# Mutating a minibinder against a bacterial DUF2007 protein

The surface covered by the binder lay along one helix of a bacterial DUF2007 domain-containing protein, the loop following it, and part of a helix near the C-terminus. It mixed hydrophobic side chains with charged ones, and the 79-residue minibinder met it with its first and third helices.

Target sequence: MNWRILAEDEQKVSEELVAVAVAYDDITAKLVQTYLIDHRVLTFTPEAPQVPLYPSIPQPIFIWVPLRKREEAVALLQELALNWAQEEAEEHA

Starting binder sequence: SEERDFFDIFIDQLEEIFEMLIENGPPALSKEDLAELYEQRDKLKEVRRNGDNREDAREIFRFLIRLLRKISKKARKRQ

Computed backbone of the complex, before any changes:
Amino acid sequence: MNWRILAEDEQKVSEELVAVAVAYDDITAKLVQTYLIDHRVLTFTPEAPQVPLYPSIPQPIFIWVPLRKREEAVALLQELALNWAQEEAEEHA
Amino acid sequence: SEERDFFDIFIDQLEEIFEMLIENGPPALSKEDLAELYEQRDKLKEVRRNGDNREDAREIFRFLIRLLRKISKKARKRQ
């Protein structure tokens, strides 16, 4: 899983938005955003990264939601993480 | 309506994910994986054209999760 839910002390608030998750590639970030949108939670990411300062280090992509949706978003992402693990079990069964 | 707007955004996001995988996907997708990728993209075009079938779109989303996990496992094994 190339993404994770941010811990409470990592969940920065800015202008009525809160960062709730981080992903380390653009496809994974879009999948996580797509799940939230399917469940009626708008998402926001920063603009595409410019030139990375350290090209050998994957750049984090933070997934922002409206602050009023924070707890709903975290609950949905916990469900997504469980589904992600469940799909792995089905593939190996 | 707001429900239709979210669905349109959802479909647009799925289409973008397919474009990313086809243009910049991992090397060494098997022939079978590539065939299924194109089949699922065609299904997505049908979902958009034939009207809102949300369950079909969610099945395509689940396929993308499985494919991404397969790609991720291959990347780890190359360590």

All structures and outcomes here were computed, and none was tested by experiment. Each variant was built on and compared with the template, meaning the best design up to that point. Mutations always refer to the binder.

## K73A

For this binder, K73A was predicted to be binding-neutral. On helix 3, K73 had formed a salt bridge with target E91 and a hydrogen bond with H92, whereas alanine made no lasting contact. These polar links apparently added little, perhaps because water competes well for exposed charges. The starting design remained the template.

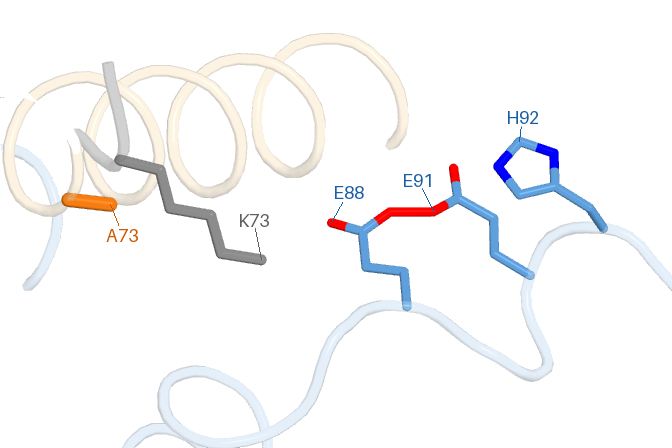
K73A beside target E88, E91 and H92, with the old side chain in gray, the new one in orange and target residues in blue. In every panel, a dashed line is a polar contact in that particular model; the description keeps to bonds found in a majority of the models.

## L14H

L14H likely left the binder far looser than the template, and was discarded. L14, on helix 1, had rested against target T34; with histidine there, the complex could not be modelled reliably. A polar ring may have disturbed hydrophobic packing at the interface or between the binder's own helices.

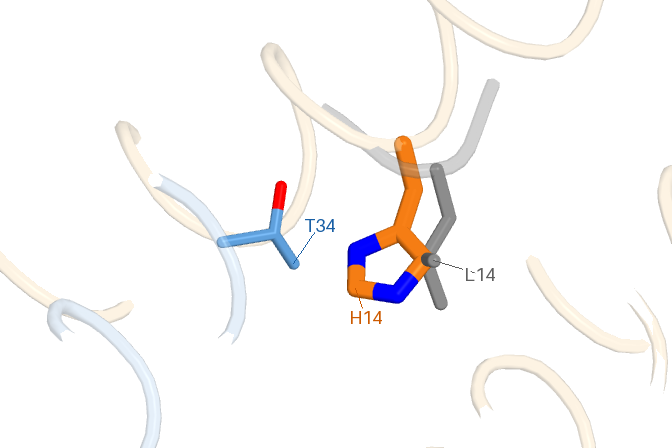
L14H with target T34.

## M20F/R54Q/R58E

M20F/R54Q/R58E likely made a looser binder, so the template stayed. On helix 1, flexible M20 had reached target D26, I27 and K30, but phenylalanine touched only I27. On helix 3, both arginines had formed salt bridges with target D38. Q54 kept a hydrogen bond to it, while E58 brought a like charge close. Hydrogen bonds from binder Q13 to target K30 and from binder R69 to the target W84 backbone also vanished. Repulsion at D38 was a plausible cause, though no mutation was tested separately.

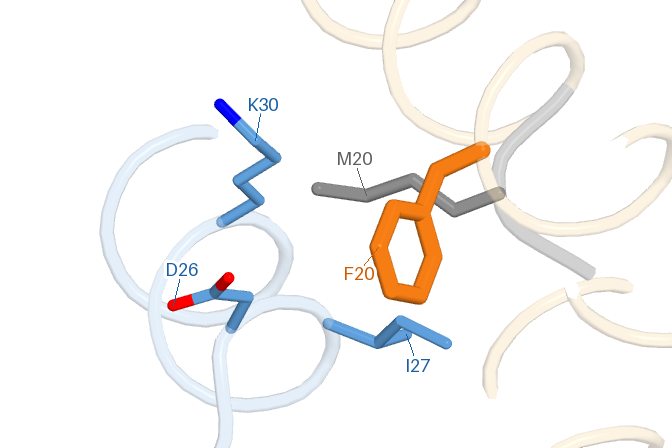
M20F with target D26, I27 and K30.

## F6L/F10Y/L21A

Following F6L/F10Y/L21A, the complex was predicted to be much less stable, and the variant was dropped. All three sites lay on helix 1: F6 had covered target I37, R40 and L42, F10 had met T34 and D38, and L21 had touched I27. No dependable binding arrangement emerged for the variant. Shrinking two hydrophobic side chains while adding a hydroxyl to a third may have weakened packing along the helix.

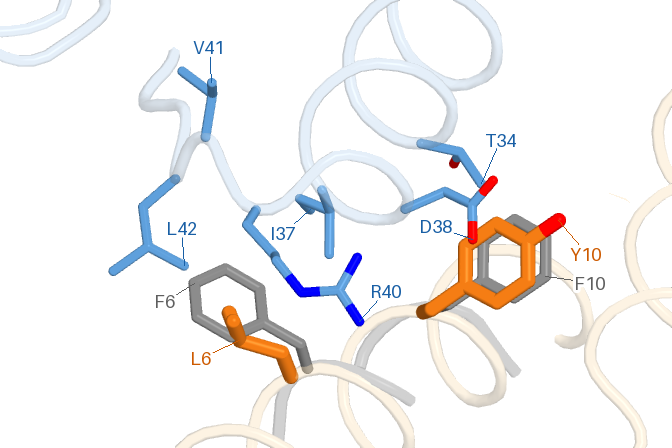
F6L and F10Y with target T34, I37, D38, R40, V41 and L42.

## R58Y

Carrying R58Y, the binder was expected to bind worse than the template, which was retained. Tyrosine lay against target Y35 but gave up arginine's salt bridge with D38. Elsewhere, binder I65 gained contact with target E87, and binder R69 lost its salt bridge to E91. Together with the R58E variant, this suggested that D38 favored a positive partner at position 58.

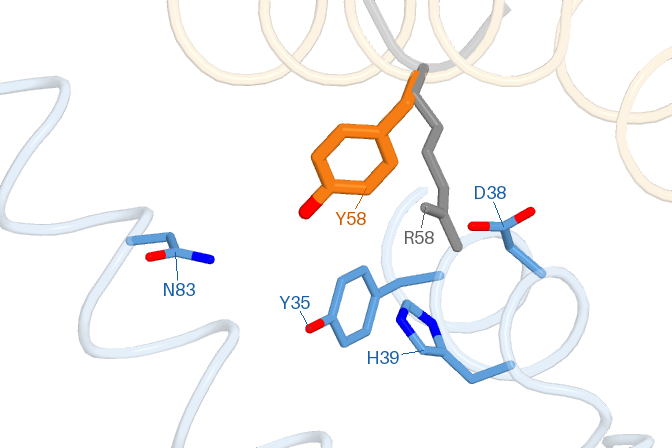
R58Y with target Y35, D38, H39 and N83.

## E3Y/F6L/R76E

For the E3Y/F6L/R76E variant, the modelled interface bound worse, and the mutations were not kept. Y3 still leaned on target R40 but lacked glutamate's salt bridge. L6 retained R40 and L42 while losing I37. Near the end of helix 3, R76 had only grazed target M1, and E76 found no regular partner. The losses around the target loop offered a possible explanation, without singling out one mutation.

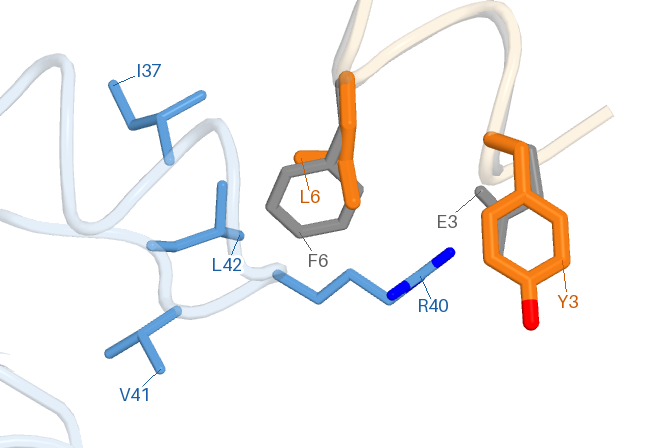
F6L and E3Y with target I37, R40, V41 and L42.

## I9E

I9E had no clear effect on predicted binding and was not adopted. On helix 1, glutamate lay against target I37 just as isoleucine had. Its methylene groups could presumably supply that contact while the charged tip stayed in water.

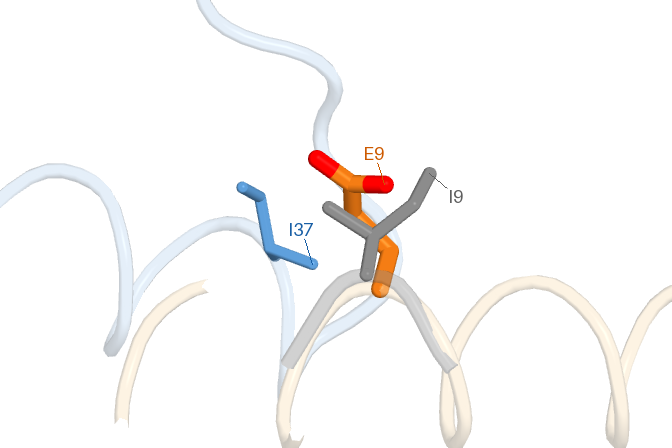
I9E with target I37.

## R66S

With R66S, the binder was likely on par with the template, which stayed unchanged. Serine gave up this helix 3 position's packing and salt bridge with target E87. Binder L64 also lost contact with target L31, and binder R69 lost a hydrogen bond to the E87 backbone. As with K73A, a charge pair with the target's C-terminal helix appeared dispensable.

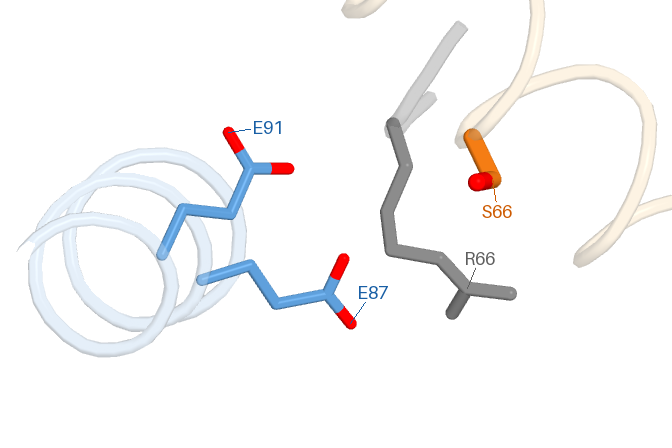
R66S with target E87 and E91.

## I17F/F61W/K73L

I17F/F61W/K73L likely made the binder far looser and was rejected. Binder I17 had fitted against target K30 and L31, and F61, on helix 3, against L31, T34 and Y35. The variant had no trustworthy docked structure. Since K73 had already tolerated losing its charge, crowding by two enlarged side chains around L31 seemed the likelier cause.

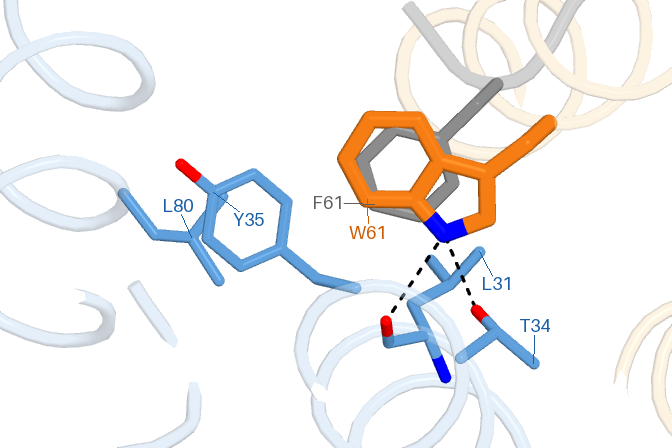
F61W with target L31, T34, Y35 and L80.

## L68H

Following L68H, the computed complex was much more stable, and this variant became the template. On helix 3, leucine had packed against target I27, T28, L31 and W84. Histidine kept I27 and L31, lost W84, and formed hydrogen bonds with D25 and T28. Its flat, polar ring plausibly suited this border between hydrophobic and polar surface.

Other contacts shifted too. Binder F6 reached target V41 and binder I65 reached L31, while binder L64 left L31 and R69 lost its hydrogen bond to the target E87 backbone.

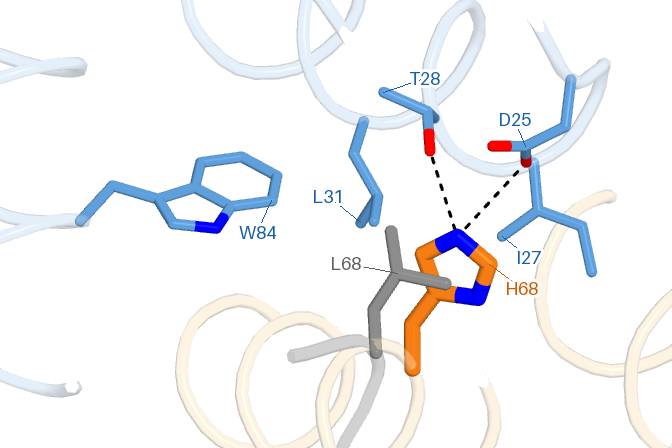
L68H with target D25, I27, T28, L31 and W84.

## E3V/F6W/I17V

Carrying E3V/F6W/I17V, the binder was predicted to bind like the L68H template, which remained in place. V3 touched target R40 without a salt bridge, W6 covered I37, R40, V41 and L42 as phenylalanine had, and V17 kept K30 and L31. Tolerance of valine at position 3 hinted that the earlier E3Y/F6L/R76E setback involved more than the lost salt bridge.

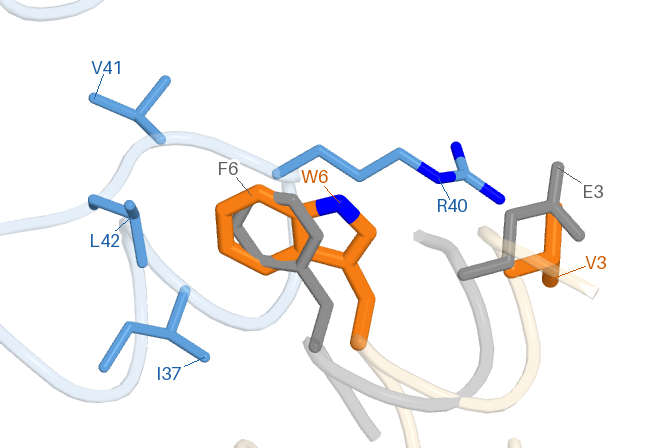
F6W and E3V with target I37, R40, V41 and L42.

## R58K

The R58K interface bound no differently in the prediction, so arginine was kept. Lysine packed less against target D38 but preserved the salt bridge, and binder H68 gained packing with T28. Set beside the tyrosine and glutamate variants, this pointed to positive charge as the useful property at position 58.

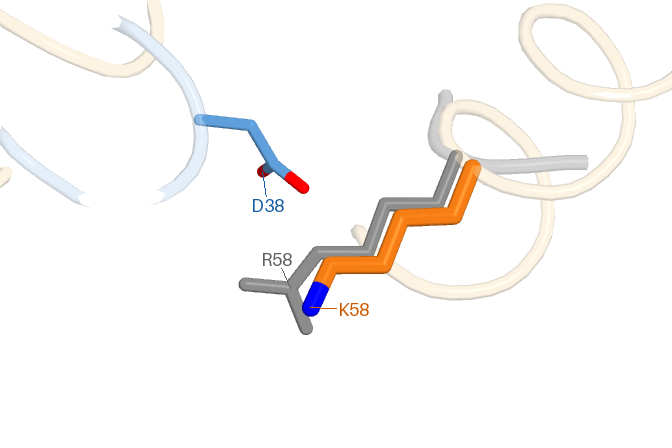
R58K with target D38.

## Q13N/N24Q/I65M

For this binder, Q13N/N24Q/I65M was predicted to help binding, and it became the new template. On helix 1, Q13 had hydrogen-bonded to target K30 and T34 and touched I37. The shorter N13 kept the T34 bond and packed against K30 and T34. N24 had lacked a steady partner, but the longer Q24 reached target D26 with a hydrogen bond. M65 met L31 and W84 as isoleucine had, and binder H68 lost its bond to D25. The new D26 link may have helped, but the gain could only be assigned to the whole set.

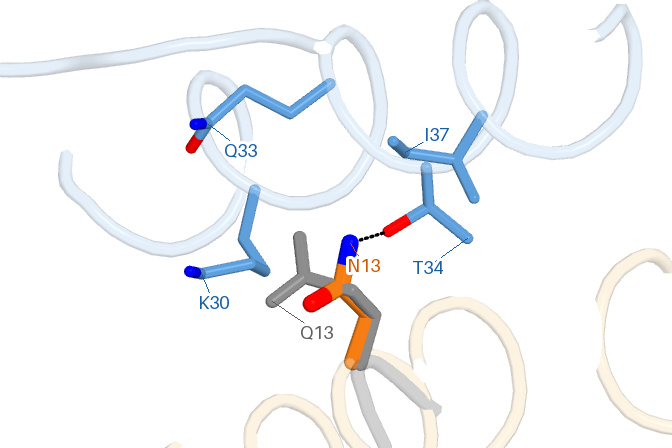
Q13N with target K30, Q33, T34 and I37.

## I9L/N13S/L64A

I9L/N13S/L64A likely left the binder level with the template and was not carried forward. L9 only brushed target I37 and L42, S13 kept the T34 hydrogen bond but lost K30, and position 64 remained marginal to L31. Binder Q24 exchanged its D26 bond for packing on I27, binder I17 gained T34, and binder R54 formed a salt bridge with D38. These gains may have offset the losses, or the D26 bond may have mattered little.

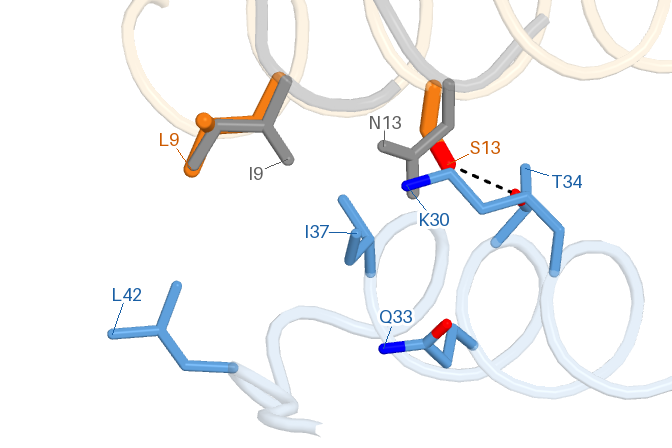
N13S and I9L with target K30, Q33, T34, I37 and L42.

## E3L/N13Y/L21F

E3L/N13Y/L21F likely made the binder neither tighter nor looser, so the template held. L3 lost target R40, F21 kept I27, and Y13 traded the T34 hydrogen bond for broad packing across K30, Q33, T34 and I37. On helix 3, H68 gained target W84, K73 bonded to the E91 backbone, and R76 bonded to H92. The added contacts brought no net predicted benefit.

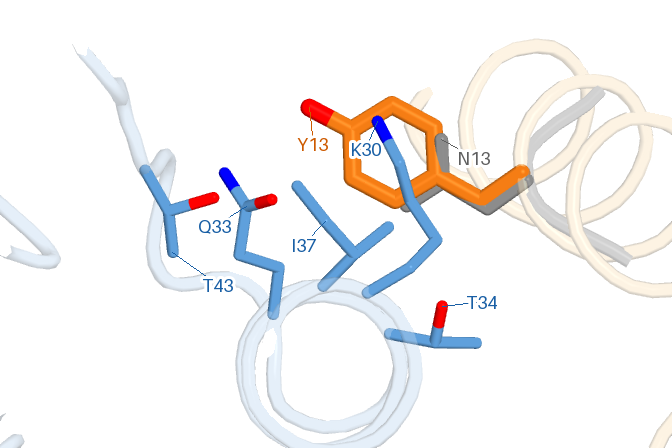
N13Y with target K30, Q33, T34, I37 and T43.

## H68F

Following H68F, the modelled complex was about equally stable, and histidine was retained. Phenylalanine could not hydrogen-bond to target T28, but packed against I27, T28, L31 and W84. Hydrogen bonding was therefore apparently not essential here. A flat ring may have been what both residues offered over leucine, although leucine was not retested on this template.

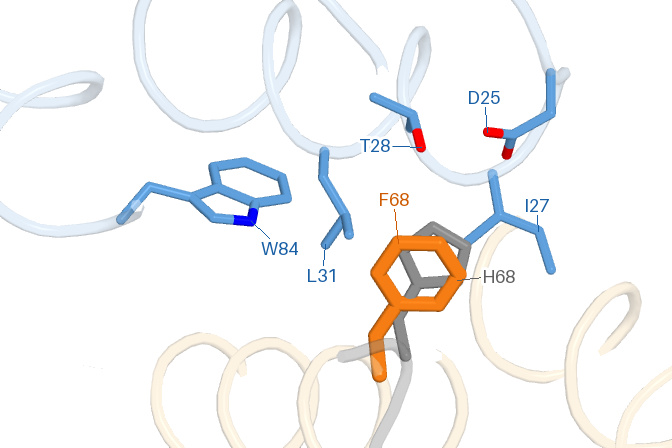
H68F with target D25, I27, T28, L31 and W84.

## I9M

Carrying I9M, the binder was expected to bind like the template, and the mutation was left out. Methionine kept target I37 and extended to L42. As with glutamate and leucine, position 9 seemed permissive, probably because it lay at the edge of the interface.

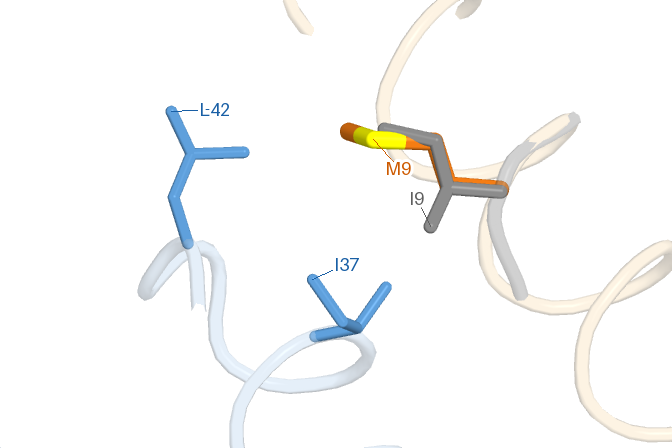
I9M with target I37 and L42.

## The final design

The best design overall carried Q13N/N24Q/I65M/L68H. It was predicted to bind far better than the starting design, with a confidently modelled interface.

Final binder sequence: SEERDFFDIFIDNLEEIFEMLIEQGPPALSKEDLAELYEQRDKLKEVRRNGDNREDAREIFRFLMRLHRKISKKARKRQ

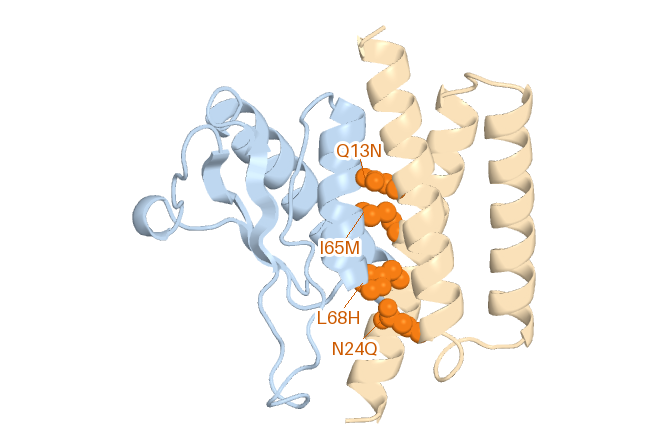
The whole final complex, with the target in pale blue, the binder in pale orange and side chains that differ from the start as orange spheres.

## What this target wants from a binder

The predictions favored hydrophobic coverage of target I27, L31, T34, Y35 and I37, supplied mainly by binder F6, F10, I17, M20, L21, F61 and M65, with leucine kept at position 14. They also favored a ring at position 68 near target I27, T28 and L31, an aromatic at position 6 against the target loop, and arginine or lysine at position 58 opposite D38. N13, Q24 and M65 were favored as a set.

Binder positions 9 and 13 accepted varied side chains, and the salt bridges from positions 3, 66 and 73 each appeared expendable. The predictions argued against histidine at position 14 and against removing the positive charge at 58. On the weaker evidence of combined mutations, they also discouraged enlarging positions 17 and 61 together or thinning the hydrophobic face of helix 1.